# Contacts between a nanobody and the strand face of Entamoeba profilin

The target is profilin from Entamoeba, a member of a family of small proteins best known for binding actin. The site poses a mixed chemical problem. Its strands present a greasy patch, with L63, V66, F68 and Y106 beside polar N20 and S64. The surrounding loops add T37, L38, Y89 and C91, but also charged groups: basic K90 and acidic D108. A binder must cover the patch while satisfying the charges at its edge.

Target sequence: MSVIWEEPIYRFVVGPHKGNGGAICGNDGGVWGRSETLDISFEEARACSRIFYHPTTALPFSLSGVSFEVKSISEDETVNWITAKSPKYKCGCTLVETGTGYVIGYYDSPITEEENLKATLQLARHVTERGY

The binder is a nanobody, numbered here sequentially along the chain rather than by an antibody scheme. Starting binder sequence: QVQLQESGGGLVQAGDSLRLSCTTSGSTSSIYAVGWFRQAPGEEREFGASINIYGGTNYADSVKGRFTISRDNAKNTVYLQMNSLKAEDTAVYYCAATRNVFTRIEEFYKYWGQGTQVTVSS

Folding the sequences together gives this model.
Amino acid sequence: MSVIWEEPIYRFVVGPHKGNGGAICGNDGGVWGRSETLDISFEEARACSRIFYHPTTALPFSLSGVSFEVKSISEDETVNWITAKSPKYKCGCTLVETGTGYVIGYYDSPITEEENLKATLQLARHVTERGY
Amino acid sequence: QVQLQESGGGLVQAGDSLRLSCTTSGSTSSIYAVGWFRQAPGEEREFGASINIYGGTNYADSVKGRFTISRDNAKNTVYLQMNSLKAEDTAVYYCAATRNVFTRIEEFYKYWGQGTQVTVSS
């Protein structure tokens, strides 16, 4: 994992306590960086990228084998994002599209969906501003 | 290798308080969280509480408001303060450690203590 990809995850998501873990991924299933605590397989990362290409089929996905269901699919003028929840464990995540991939913020109580969404959007903006 | 040792269990009456301790030793630098699980006779082991390296805590609904998890890093010890104990809290209490963010999921806890018995008589 490259320090260039791991440092922003800690700076925007984990360090400010707006997420317990995070990742920066390419659309091909490449995990470019992640917090040490969030393990994501190639197949999981590739499946997550497909949600942005097939938004009408909001299929469930997994992180570390933990199942998540898409709660919302949203966009503004500049970015697409997804919020999701694990129905079994009541934890959540935010996926935000970038120019060449997407970023993930993961959270559990007491961190809120709104806090995690804001932080994950900031991470995605950082990645996009660097040309990715 | 990480070793965990529970202490502080015993027999108490309903309404009493008890504090459990979990001391960690060994190669602890990769541990993300310590959690407490409990197993009542004839039941599956269940999550009770966890504390991560950032001080963030989580509780099962059944203990929230009555149990408090805390950490003393100087002593490498995690405490579970159990107040307003009920007969249904009777169980073997285990501390465990995980490297993973999914702190409520027993299967991600790689290192386990031997357990300490807590018995709450009515």

In the starting model, CDR3 supplies most of the interface. F102 lies across L38, L63, S64, V66, F68 and Y106 of the target, V101 packs against N20, T37 and Y106, R104 forms a salt bridge with D108, I105 rests on Y89, and F108 meets S64 and V66. Y32 in CDR1 hydrogen-bonds to N20, while Y54 and N58 in CDR2 reach H17 and the backbone of S109.

Nothing here was measured in a laboratory: the structures are computed, and each effect is called from a structure prediction model's own judgment of the interface. Each variant is built on the incumbent, the best design so far, which at first is the starting binder.

## Y32N + Y54N + F102T + I105Y

In this model, Y32N + Y54N + F102T + I105Y appears to leave the binder worse at binding the target, so the starting design remains the incumbent. The old side chains contact N20 and T37 (Y32), V14 and H17 (Y54), the greasy patch (F102) and Y89 (I105). The variant has no reliably placed interface, so its new contacts cannot be read. Small, polar threonine probably covers the patch poorly, though four edits together hide each one's share.

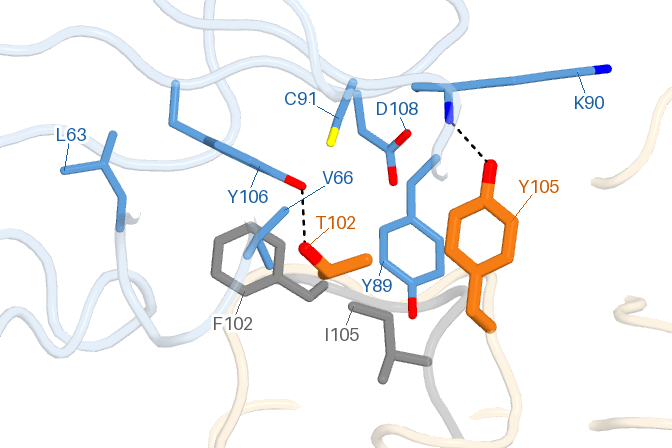
F102T and I105Y near target residues L63, V66, Y89, K90, C91, Y106 and D108, with the old side chains gray, the new ones orange and the target's residues blue. Each close-up shows one of several predicted models, with close polar atoms joined by dashes; the description keeps to bonds found in a majority of the models.

## F102R + R104L

Our calculations indicate that F102R + R104L disfavors complex formation with the target, and the incumbent stands. In CDR3, F102 covers the hydrophobic patch and R104 pairs with D108. The edits put a charge at the first position and remove one at the second, and the model finds no dependable pose. Both changes plausibly mismatch their surroundings, but the pair does not show which matters more.

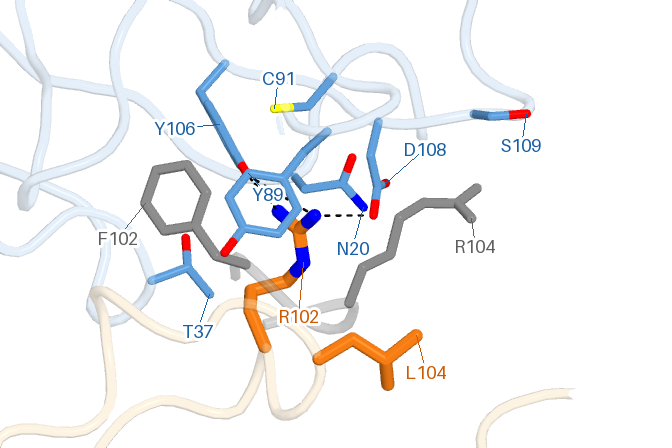
F102R and R104L with target residues N20, T37, Y89, C91, Y106, D108 and S109.

## V101I + I105Y

V101I + I105Y seems to diminish predicted affinity; the incumbent is kept. V101 sits against N20, T37 and Y106 and shares a backbone-to-backbone hydrogen bond with T37, while I105 packs on Y89. Both replacements are larger, and the complex is no longer placed with any certainty. Crowding is a possible reason, but the contacts cannot confirm it or assign it to either edit.

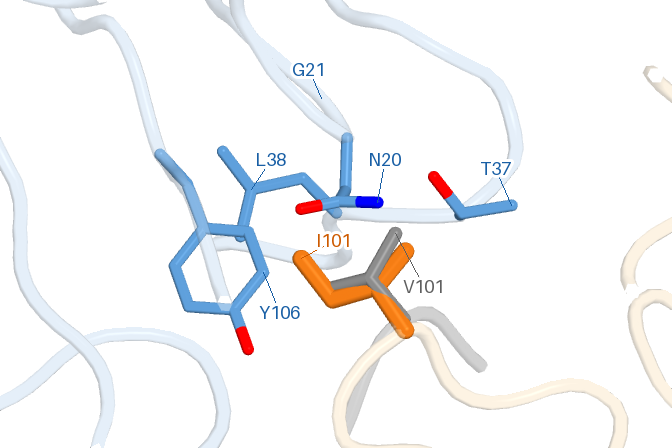
V101I with target residues N20, G21, T37, L38 and Y106.

## R99D

R99D in the binder, when compared with the incumbent, produces tighter predicted binding and is carried forward. This residue lies early in CDR3, at the margin of the interface. The arginine only grazes T37, and the aspartate makes equally slight contact with E36 and T37. The contacts do not explain the gain, and an acidic side chain near acidic E36 offers no obvious charge benefit.

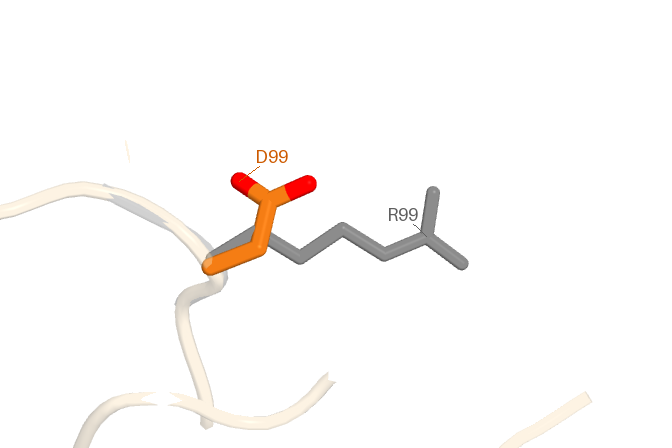
R99D, with no target residue close enough to be drawn.

## Y54D + F102Y

Y54D + F102Y on the binder: predicted binding is up vs. the incumbent, and both edits are carried forward. In CDR2, D54 keeps the contact with H17 but gives up V14. In CDR3, Y102 still covers L63, S64, V66, F68, C91 and Y106, and its side chain gains a hydrogen bond to the backbone of L63. Contacts with L38 are lost from both positions 102 and 101. Tyrosine probably suits the patch because it keeps an aromatic ring there, although the two edits' effects are not separated.

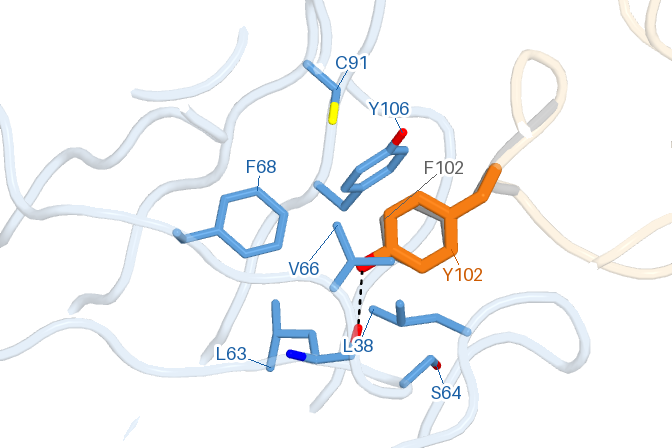
F102Y with target residues L38, L63, S64, V66, F68, C91 and Y106.

## N100T + Y102N

In this model, N100T + Y102N appears to leave the binder far worse at binding the target, so the incumbent is unchanged. N100 makes only glancing contact with T37 and S64, whereas Y102 spans the patch and bonds to the backbone of L63. With both replaced, no trustworthy interface is predicted. The likelier cause is asparagine, which is small and polar where a large ring had been, but the variant does not isolate it.

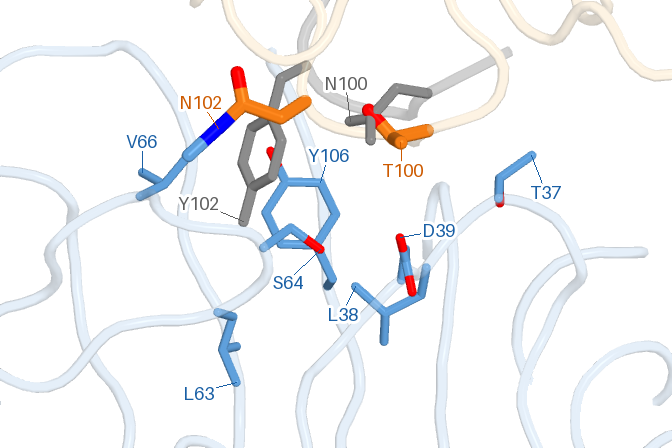
Y102N and N100T with target residues T37, L38, D39, L63, S64, V66 and Y106.

## N58Y + Y102L + R104M + I105F

Our calculations indicate that N58Y + Y102L + R104M + I105F strongly disfavors complex formation with the target; the incumbent holds. At stake are N58's hydrogen bond to the backbone of S109, Y102's cover of the patch, R104's salt bridge with D108 and I105's packing on Y89. The model settles on no clear arrangement for the variant. Methionine cannot pair with D108 as arginine does, which may contribute, but four simultaneous edits leave the blame open.

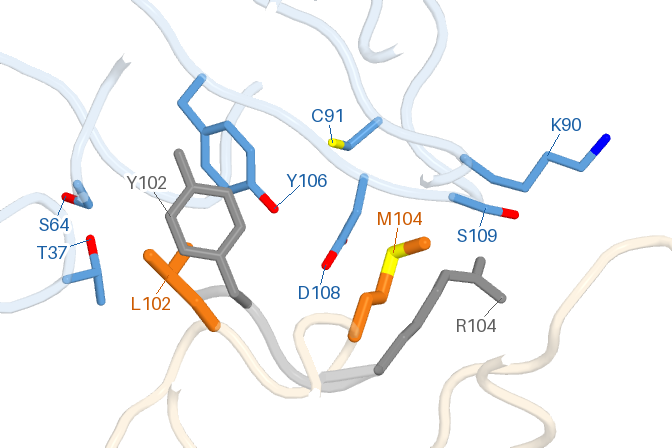
Y102L and R104M with target residues T37, S64, K90, C91, Y106, D108 and S109.

## I105K

I105K seems to diminish affinity greatly, by prediction, and is not kept. I105, in CDR3, packs on the target's Y89. Lysine at this one position is enough to leave the complex without a credible predicted pose. A likely reason is that a charged side chain replaces a hydrophobic one against an aromatic neighbor.

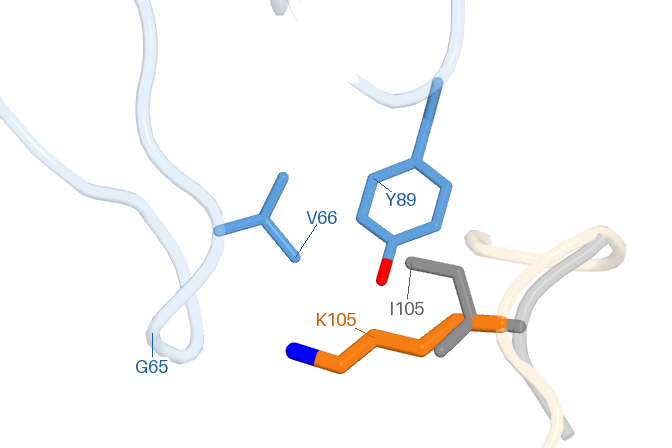
I105K with target residues G65, V66 and Y89.

## T57Y + Y102R

T57Y + Y102R in the binder, when compared with the incumbent, produces much looser predicted binding, so neither edit is retained. T57, in CDR2, lies lightly against S109 and P110, while Y102 fills the patch. The variant's interface cannot be modelled with assurance. Arginine probably fares poorly because it sets a positive charge among hydrophobic residues, though the contribution of T57Y is unknown.

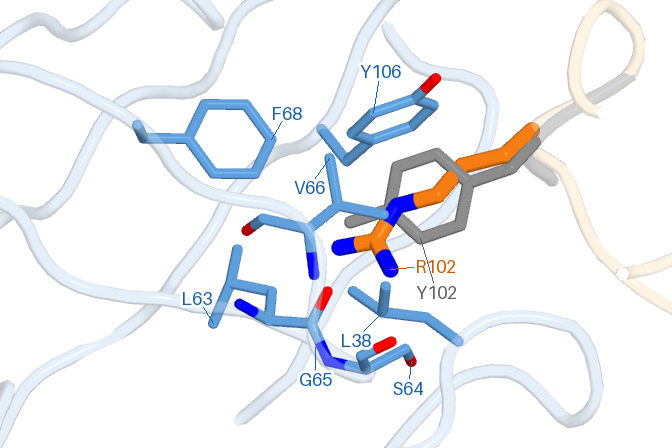
Y102R, laid onto the earlier design's pose, with target residues L38, L63, S64, G65, V66, F68 and Y106.

## D54Y + D99K + N100T + R104E

D54Y + D99K + N100T + R104E on the binder: predicted binding is far down vs. the incumbent, which stays in place. D54 packs on H17, D99 and N100 touch the target only lightly, and R104 holds the salt bridge with D108. None of the new contacts can be read with confidence. Glutamate would replace an attraction to D108 with a repulsion, a plausible cost here, but it cannot be separated from the other three edits.

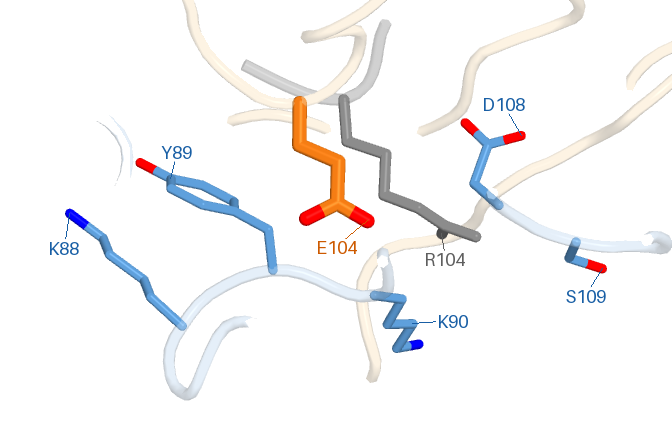
R104E with target residues K88, Y89, K90, D108 and S109.

## Y32H + N58Y + D99Y + F108L

In this model, Y32H + N58Y + D99Y + F108L appears to leave the binder far worse at binding the target, and the incumbent remains. Y32 contacts N20 and T37, N58 bonds to the backbone of S109, D99 grazes E36 and T37, and F108 packs on S64 and V66. After the edits, the partners have no well-defined placement. Two aromatic side chains are lost and two are added elsewhere, so no single cause can be drawn out.

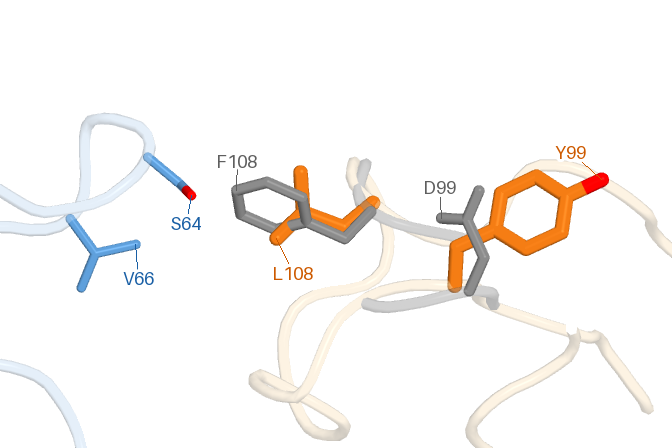
F108L and D99Y, laid onto the earlier design's pose, with target residues S64 and V66.

## Y102L

Our calculations indicate that Y102L strongly disfavors complex formation with the target, leaving the incumbent as it was. Y102 packs on L63, S64, V66, F68, C91 and Y106 and bonds to the backbone of L63. This single edit costs the model its confident pose. Leucine is hydrophobic too, so greasiness alone seems insufficient; the missing aromatic ring is the likely reason.

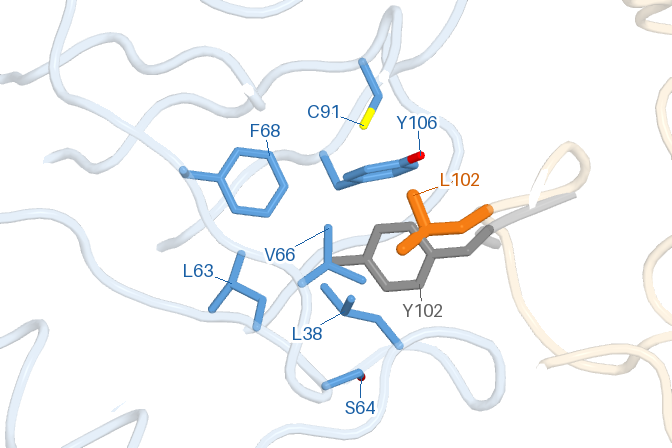
Y102L, laid onto the earlier design's pose, with target residues L38, L63, S64, V66, F68, C91 and Y106.

## N58I

N58I seems to enhance predicted affinity and is carried forward. In CDR2, N58 hydrogen-bonds to the backbone of S109; I58 gives that up and packs on D108 instead. Meanwhile the side chain of R104 gains a hydrogen bond to the backbone of Y89. The new packing and this extra bond may together outweigh the one lost.

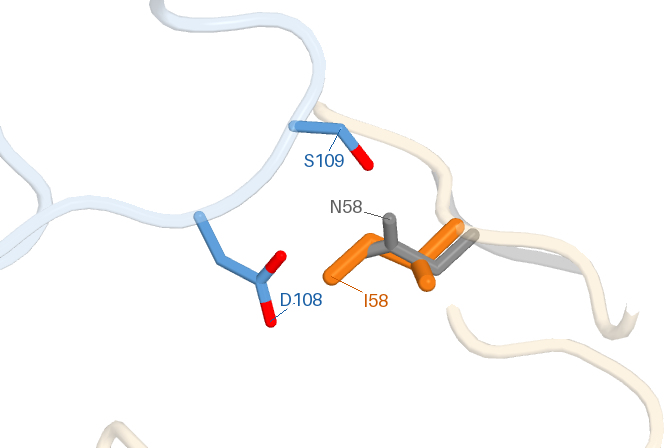
N58I with target residues D108 and S109.

## N52K + Y102F + R104E + I105V

N52K + Y102F + R104E + I105V in the binder, when compared with the incumbent, produces tighter predicted binding, and all four edits are carried forward. K52, in CDR2, forms a salt bridge with D108 and a hydrogen bond to the backbone of S109, where N52 had only brushed N20. E104 leaves D108 and S109, packs on Y89 and K90, and bonds to the backbone of K90. F102 keeps the patch covered without the bond to L63, V105 still packs on Y89, V101 regains L38, and D54 loses H17. A plausible reading is that K52 takes over the pairing with D108, freeing position 104 for an acidic residue near basic K90. The edits are not tested apart.

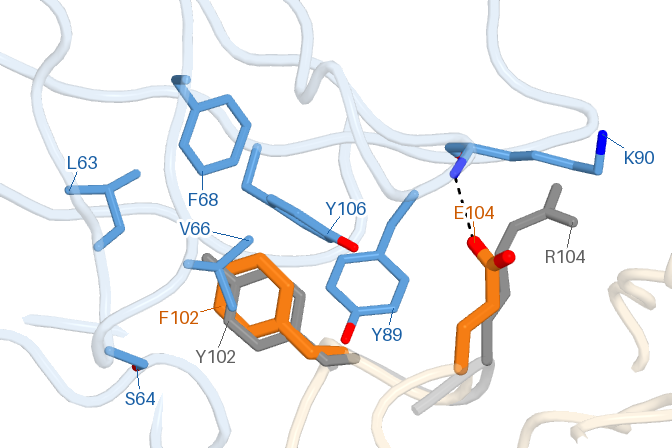
Y102F and R104E with target residues L63, S64, V66, F68, Y89, K90 and Y106.

## S30R + I58N

S30R + I58N on the binder: predicted binding is down vs. the incumbent, so neither edit is kept. S30, in CDR1, has no steady contact, and R30 gains a salt bridge with E36. At position 58, however, packing on D108 gives way to faint contact with K90, D108 and S109. The lost packing probably costs more than the new charge pair returns, in keeping with the gain from N58I alone.

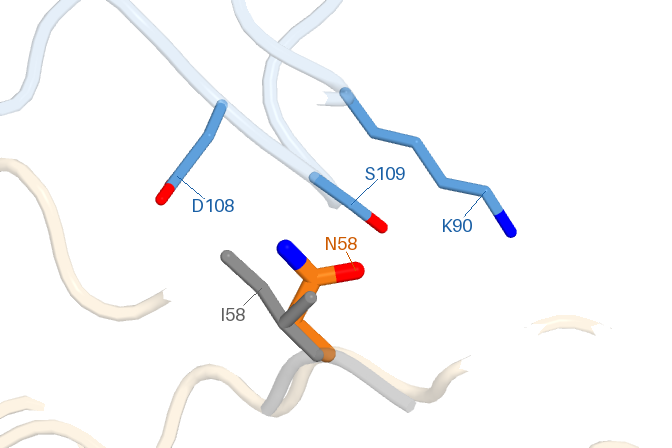
I58N with target residues K90, D108 and S109.

## The final design

The best design overall is therefore the incumbent carrying N52K, Y54D, N58I, R99D, R104E and I105V, with phenylalanine restored at 102. It is predicted to bind far better than the starting binder, through a confidently modelled interface.

Final binder sequence: QVQLQESGGGLVQAGDSLRLSCTTSGSTSSIYAVGWFRQAPGEEREFGASIKIDGGTIYADSVKGRFTISRDNAKNTVYLQMNSLKAEDTAVYYCAATDNVFTEVEEFYKYWGQGTQVTVSS

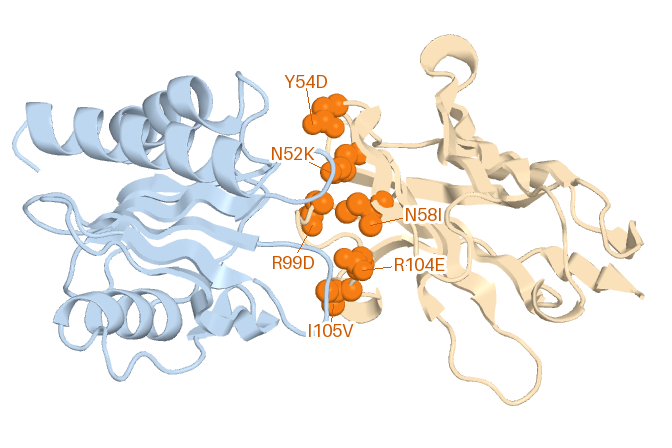
The whole final complex, with the target pale blue, the binder pale orange and the side chains that differ from the start as orange spheres.

## What this target wants from a binder

The predictions favor an aromatic side chain at position 102, over L63, V66, F68 and Y106. Phenylalanine and tyrosine both serve; leucine alone fails badly, and threonine, asparagine and arginine appear only in losing combinations. Position 105 wants a modest hydrophobic residue against Y89: isoleucine and valine are tolerated, lysine is strongly disfavored, and tyrosine and phenylalanine are doubtful. V101 is best left alone, since its one replacement loses in company.

At the charged edge, D108 favors a basic partner, either R104 or K52. Glutamate at 104 accompanies a gain only when K52 is present, which suggests, but does not prove, that the two positions should be chosen together. Position 58 favors isoleucine over asparagine, while tyrosine there is found only in losing combinations. Aspartate at 99 helps for reasons the contacts do not show. The clearest things to avoid are a charge against Y89 and the loss of the aromatic ring over the patch.